Researcher: How does a binder grip a helix that mixes exposed hydrophobic side chains with acidic ones? It has to cover the greasy parts without stranding the polar groups between them. That is the problem on UPF0102 protein cgR_1859 from Corynebacterium glutamicum, and the binder is a nanobody.

The target sequence: MKTQKQYLGAFGEDVALQQYLDDQATLLDRNVRYSCGELDLIVRLASGVVVFVEVKTRRGSAFDSAAAVNNQKMLRMRRAAALWLEGKPYTPIRFDVVAIVLDPHTGRPGITVYEDVEHGAR

The starting nanobody: EVQLVESGGGLVQTGGSLRLSCTASGSTSSIFIMGWYRQVPGTQYELVAGITKLGSTNYEDSVKGRFTISRDNAKNTLYLQMNSLKPEDTGMYYCAGLSIRGSGQSWGQGTQVTVSS

Predicted starting complex, target first:
């Protein structure tokens, strides 16, 4: 089970990353893991804002892969982000969720970005 | 502006192996995802395996563990190693390239794979 889900997740993360790169962001880090939490992607936008990105990938219906990042997941992401930021210069930060829905027959990705989910972005 | 040329199809016995190749030429810098698709006549195309420019893969469940997709970005070439072939793998196999944004897919003309009992 994990092997199949891991492959799909990594594929979706590549798609999400390229979406940010196409908008002139740069990759700072990816697949950062701490005991307290993990971060899928870390990018810097052209504006200078550092974005911590959670990528959710599914085949089929878009509605089941939505921005459902529960409070526990957000807490783990914030803890991981704090560790990643230790010793680095101050920078504005943001947390995004990217939902990737792959067409089950063609594999074509549908991409939805939920920006700034920590501060009630809708 | 992208041309895709497949090769490597053929007739093989159950349990055999084939290696498909697809070479892309033209305006290839916009291709982020490449994939192999197959069709049995009268059915929809289905993705067999896909690979991003960054190397992540996605496989149809029925081929996982038997097929391996790879790409050589420097040569703009996509490969599909097909092992442990079964009669249900029979079909026309197409190479396709996708960008994340915008326009349509580019498709090859296909290569036939036939797996006999």
């Amino acid at each position: 089970m994990k092997t199949q889900k891991q492959y799909l997740g990594a594929f979706g993360e590549d798609v999400a990353l390229q979406q940010y790169l196409d908008d002139q962001a740069t990759l700072l880090d990816r697949n950062v893991r701490y005991s307290c939490g993990e971060l899928d992607l870390i990018v810097r936008l052209a504006s200078g804002v550092v974005v911590f990105v959670e990528v959710k990938t599914r085949r089929g219906s878009a509605f089941d892969s939505a921005a459902a990042v529960n409070n526990q997941k957000m807490l783990r992401m914030r803890r991981a982000a704090a560790l990643w930021l230790e010793g680095k210069p101050y920078t504005p930060i943001r947390f995004d969720v990217v939902a990737i829905v792959l067409d089950p027959h063609t594999g074509r990705p549908g991409i939805t970005v939920y920006e700034d989910v920590e501060h009630g972005a809708r | 502006e992208v041309q895709l040329v497949e090769s490597g199809g053929g007739l093989v016995q159950t349990g055999g192996s084939l290696r498909l190749s697809c070479t892309a030429s033209g305006s290839t810098s916009s291709i982020f995802i490449m994939g192999w698709y197959r069709q049995v006549p009268g059915t929809q195309y289905e993705l067999v395996a896909g690979i991003t420019k960054l190397g992540s893969t996605n496989y149809e469940d029925s081929v996982k563990g038997r097929f391996t997709i790879s790409r050589d970005n420097a040569k703009n070439t996509l490969y599909l190693q097909m092992n442990s072939l079964k009669p249900e793998d029979t079909g026309m196999y197409y190479c396709a390239g996708l960008s994340i944004r915008g326009s349509g897919q580019s498709w090859g003309q296909g290569t036939q794979v036939t797996v006999s009992s």

Modeller: The structures here are computed, so every effect on binding is a prediction rather than a measurement. Numbering runs sequentially along each chain, without an antibody scheme.

The nanobody's CDR1 and CDR2 sit against the target helix around F11 and D14, while CDR3 reaches along it to V15, Q18 and D23. The framework meets the target loop at H105 and T106. Each mutant is compared with the parent, meaning the best design so far.

Researcher: Does I100L, in CDR3, weaken binding?

Modeller: No, predicted binding looks unaffected. Leucine lies against the target's V15 and Q18 just as isoleucine does, and the binder's R101 picks up a salt bridge to target D22. Moving the side chain's branch point brings no clear advantage here, so the parent stays.

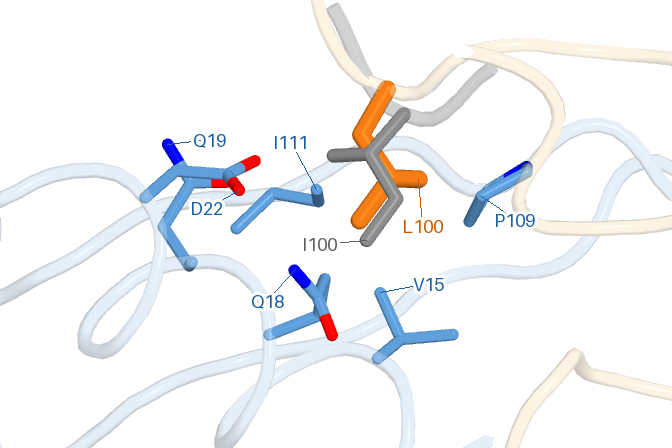
I100L near target V15 and Q18, with the old side chain in gray, the new one in orange and target residues in blue. Each close-up shows one of several predicted models, with close polar atoms joined by dashes; the discussion ignores those that don't recur across predictions.

Researcher: How would you characterise the impact of L54N, in CDR2?

Modeller: The bound state is predicted to be strongly destabilised. Leucine rests against the target's D14, whereas the asparagine mutant has no reliable placement on the target. There are no new contacts to interpret, but a short polar amide probably makes a poor substitute for leucine's hydrocarbon surface.

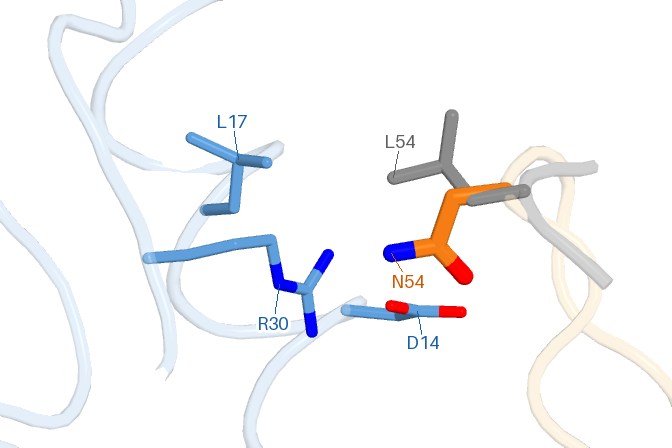
L54N overlaid on the parent's pose, with target D14, L17 and R30.

Researcher: Should S56E, in the same loop, be avoided?

Modeller: Yes, predicted binding drops sharply. The serine nestles against target A10, F11 and D14, hydrogen bonding to the backbone of A10 and to D14. With glutamate, no dependable complex emerges. It likely crowds this small space while bringing a negative charge up to D14.

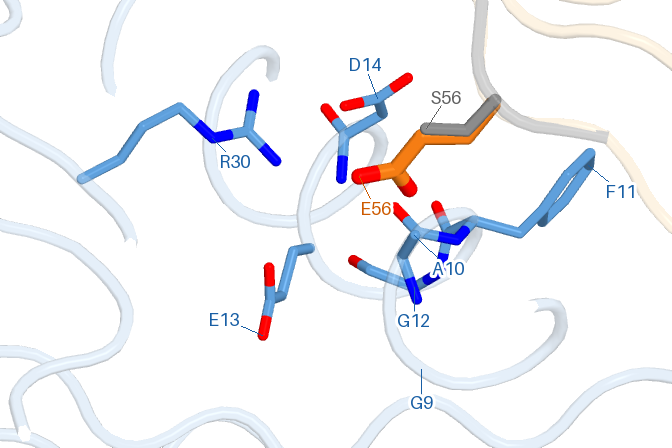
S56E overlaid on the parent's pose, with target A10, F11 and D14.

Researcher: Does R101D, in CDR3, leave binding intact?

Modeller: No, it is predicted to impair binding. Arginine forms a salt bridge with the target's D23, but aspartate finds no lasting partner. The binder's I100 gains contact with target Q19, which does not make up the difference. An acid facing the target's D22 and D23 is plausibly repelled.

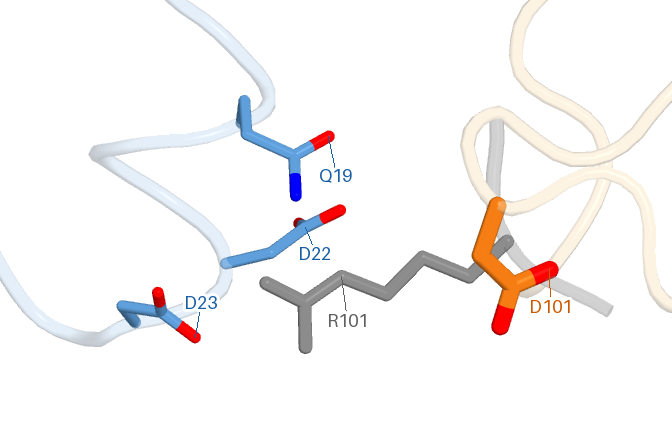
R101D near target Q19, D22 and D23.

Researcher: Does I33Y, in CDR1, weaken binding?

Modeller: Yes, the predicted loss is large. Isoleucine fits against the target's F11 and P109, bridging the helix and a neighbouring strand with nonpolar contact. The tyrosine mutant's position is uncertain. My inference is that its long, rigid ring is too big for that space.

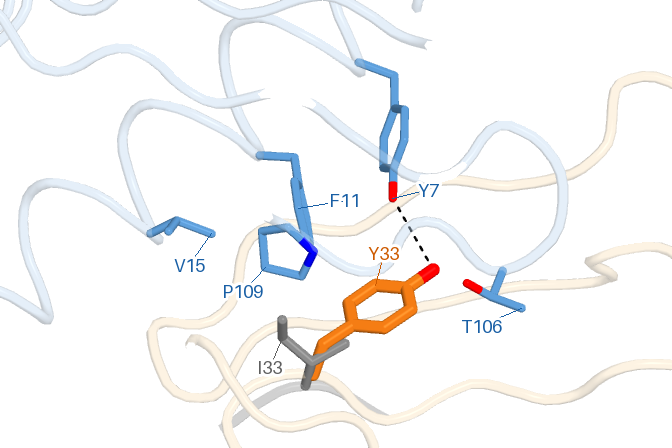
I33Y with target F11, V15 and P109.

Researcher: What does I51P, at the start of CDR2, do to the bound state?

Modeller: It is predicted to destabilise it severely, leaving no trustworthy binding arrangement. Isoleucine only grazes the target's F11, so lost contact hardly explains that. Proline restricts the backbone and lacks an amide hydrogen, which may distort the stretch that positions the binder's T52 and S56.

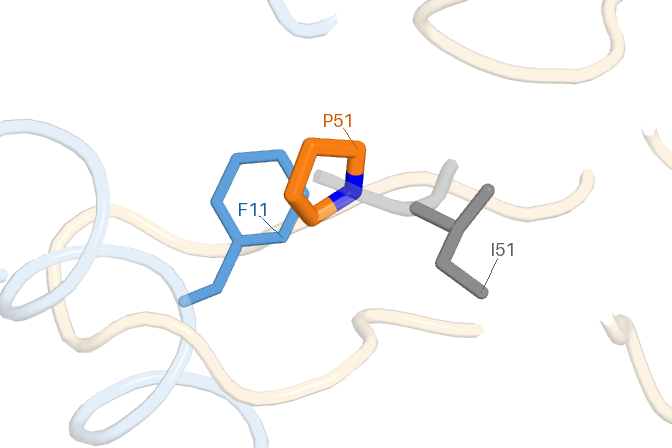
I51P overlaid on the parent's pose, with target F11.

Researcher: Should L54D be avoided?

Modeller: Yes, computed binding falls steeply, and the mutant does not settle convincingly on the target. A carboxylate replaces the leucine lying against target D14, so repulsion is plausible. But neutral asparagine also fares badly, which points to lost hydrophobic surface as the shared cause.

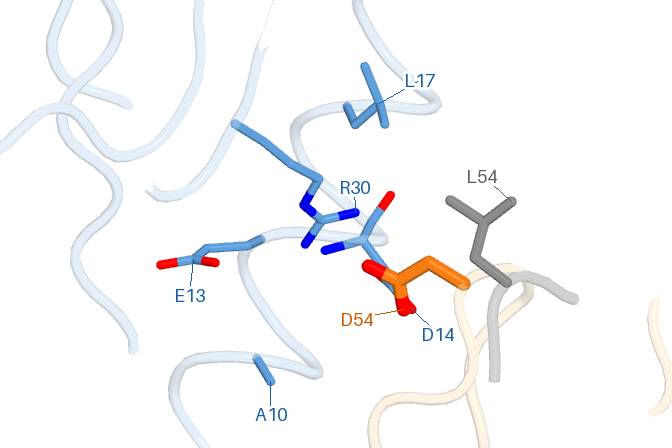
L54D overlaid on the parent's pose, with target E13, D14 and L17.

Researcher: Does I33T leave binding intact?

Modeller: No, predicted binding is badly impaired, and the complex is poorly defined. Threonine keeps isoleucine's branching but is shorter and offers a hydroxyl to the target's nonpolar F11 and P109. Taken with tyrosine, this suggests that position 33 needs both the right size and a hydrophobic character.

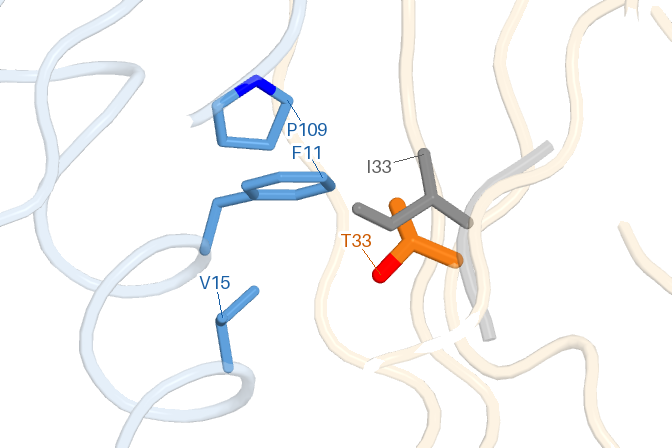
I33T with target F11, V15 and P109.

Researcher: Does R101H weaken binding?

Modeller: No, predicted binding is about the same, and the parent stays. Histidine gives up the salt bridge to target D23 and merely brushes Q19, D22 and I111. That bridge therefore seems dispensable, and aspartate's penalty more likely comes from introducing a negative charge.

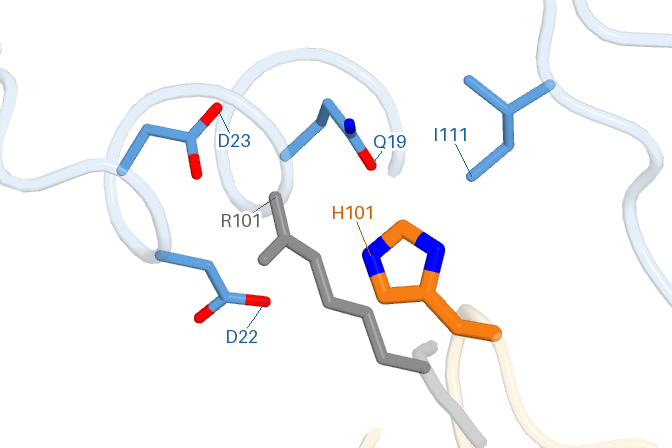
R101H near target Q19, D22, D23 and I111.

Researcher: How would you characterise the impact of L54F?

Modeller: The bound state is predicted to be stabilised. Where leucine meets only the target's D14, phenylalanine also reaches L17 and L21, and the binder's K53 gains a hydrogen bond to target Q18. The larger ring appears to cover a hydrophobic patch farther along the helix. This mutant becomes the parent.

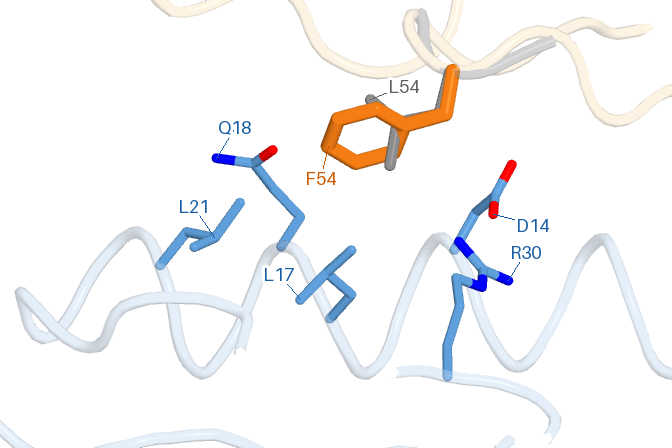
L54F with target D14, L17, Q18 and L21.

Researcher: With F54 in place, should I100L be avoided?

Modeller: No, it now boosts predicted binding. Both isoleucine and leucine touch the target's V15, Q18 and I111. Elsewhere, the binder's F54 loses contact with target L21, and its S56 sits less snugly against D14, so the contacts do not explain the gain. Still, a change that is neutral in one background can help in another. The parent becomes L54F+I100L.

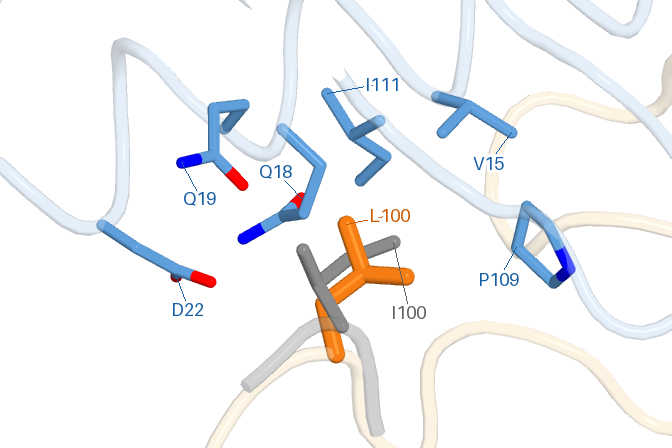
I100L in the F54 background, with target V15, Q18 and I111.

Researcher: Does L98I, in CDR3, leave binding intact?

Modeller: No, it is predicted to impair binding. Leucine lies against the target's R108, which isoleucine scarcely reaches. The binder's K53 also loses its hydrogen bond to target Q18, while its K64 shifts from Q4 to Y7 and its R101 gains a salt bridge to D22. Branching next to the backbone may hold the side chain away from R108 or disturb the loop.

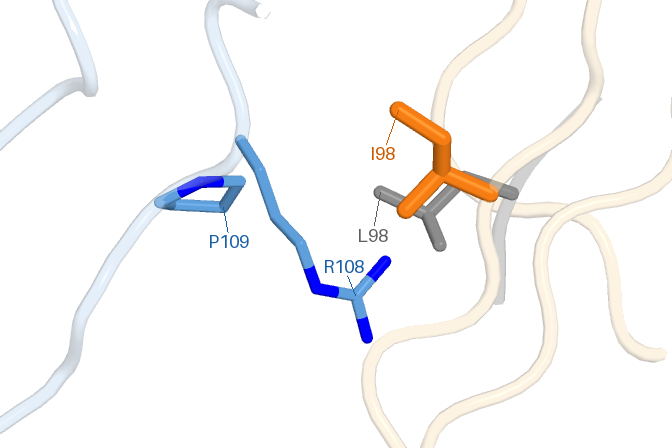
L98I beside target R108 and P109.

Researcher: Does T57A, in CDR2, weaken binding?

Modeller: No, it is predicted to strengthen it. Threonine and alanine both only skim the target's Y7 and F11, so the benefit seems indirect. The binder's Y59 gains contact with target Y7 and a backbone hydrogen bond to Q4, and its F54 regains L21. The binder's K64 also no longer sits near the target's similarly charged R59. Removing threonine's branch or hydroxyl may let the loop settle better. The parent becomes L54F+T57A+I100L.

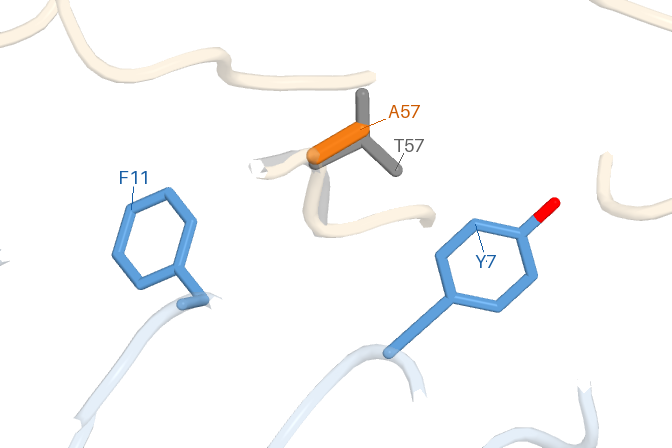
T57A near target Y7 and F11.

Researcher: And what is the impact of A57M?

Modeller: The predicted stability of the bound state is essentially unaltered. Methionine makes fuller contact with the target's Y7 than alanine does, and the binder's S56 moves snugly against D14 again, without a net gain. Since a long side chain fits too, alanine's advantage over threonine is probably not just its small size. The parent keeps alanine.

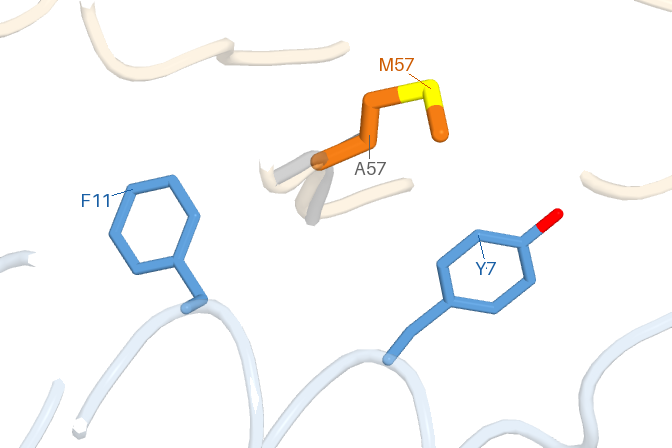
A57M near target Y7 and F11.

Researcher: Should S56R be avoided?

Modeller: Yes, predicted binding drops a long way. Arginine forms a salt bridge with target D14 and still touches A10, but serine's hydrogen bonds and its contact with F11 disappear. The new charge also lands near the target's R30. The binder's F54 loses target L17, and its D61 loses a hydrogen bond to Q4. With long side chains of either charge faring badly, serine's compact fit seems to be what matters.

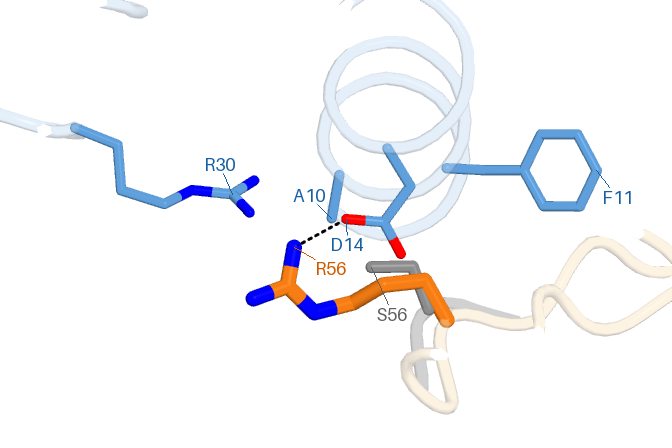
S56R with target A10, F11, D14 and R30.

Researcher: Does F54N leave binding intact?

Modeller: No, the predicted damage is severe, and the mutant has no credible docked position. Asparagine cannot reproduce the ring's spread across target D14, L17 and L21. It fares poorly in both the starting design and this parent, supporting the idea that position 54 needs hydrophobic bulk.

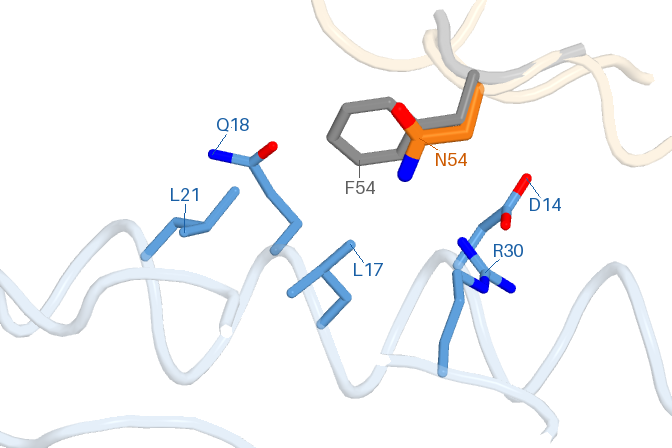
F54N overlaid on the parent's pose, with target D14, L17 and L21.

Researcher: Does Y59F, at the end of CDR2, weaken binding?

Modeller: No, predicted binding looks unaffected, and the parent stays. Phenylalanine keeps the contact with target Y7 and the backbone hydrogen bond to target R59, although the one to Q4 is lost. The tyrosine hydroxyl appears to contribute little.

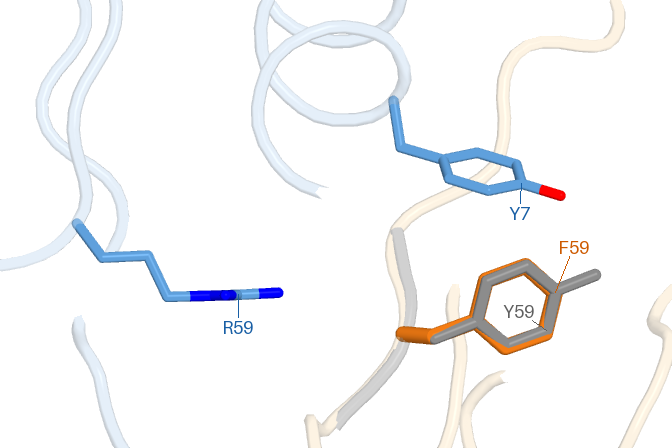
Y59F with target Y7 and R59.

Researcher: How would you characterise the impact of L98W?

Modeller: The bound state is predicted to be about as stable as before. Tryptophan rests against the target's R108 as leucine does, and the binder's L100 adds contact with target Q19. This position seems to care more about reaching R108 than about size, since the large ring is tolerated where isoleucine is not. The parent keeps leucine.

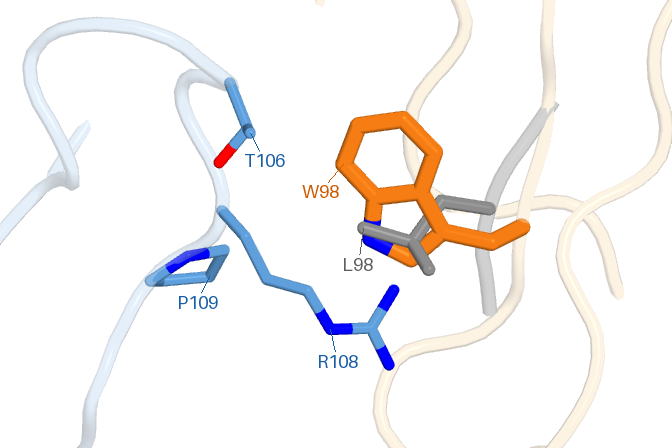
L98W near target T106, R108 and P109.

Researcher: Which design comes out best overall?

Modeller: L54F+T57A+I100L, which is predicted to bind far better than the start, with a confidently modelled interface.

Its sequence: EVQLVESGGGLVQTGGSLRLSCTASGSTSSIFIMGWYRQVPGTQYELVAGITKFGSANYEDSVKGRFTISRDNAKNTLYLQMNSLKPEDTGMYYCAGLSLRGSGQSWGQGTQVTVSS

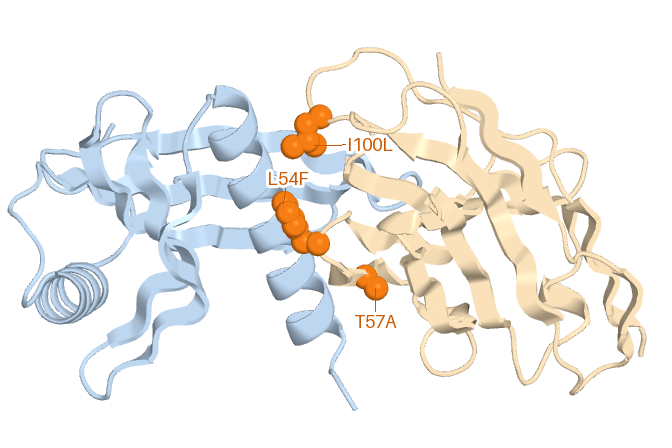
The whole final complex, with the target in pale blue, the binder in pale orange and the side chains that differ from the start as orange spheres.

Researcher: So what does this target want from a binder?

Modeller: The predictions favor hydrophobic cover along the helix, around a compact polar anchor. On the binder, that means isoleucine at 33 against target F11 and P109, phenylalanine at 54 over L17 and L21, and, alongside that phenylalanine, leucine at 100 against V15 and I111. The anchor is the binder's S56, which joins its T52 in hydrogen bonding to target D14. The framework's Y37 and L47 hold the target loop at H105 and T106, though no mutant tests them.

The binder's edges are more forgiving. Alanine or methionine suits 57, tyrosine or phenylalanine 59, leucine or tryptophan 98, and arginine or histidine 101.

The predictions argue against small polar residues at 54, long charged ones at 56, tyrosine or threonine at 33, proline at 51, isoleucine at 98 and an acid at 101. Above all, they favor keeping a close fit around the target's F11 and D14, even over gaining a salt bridge there.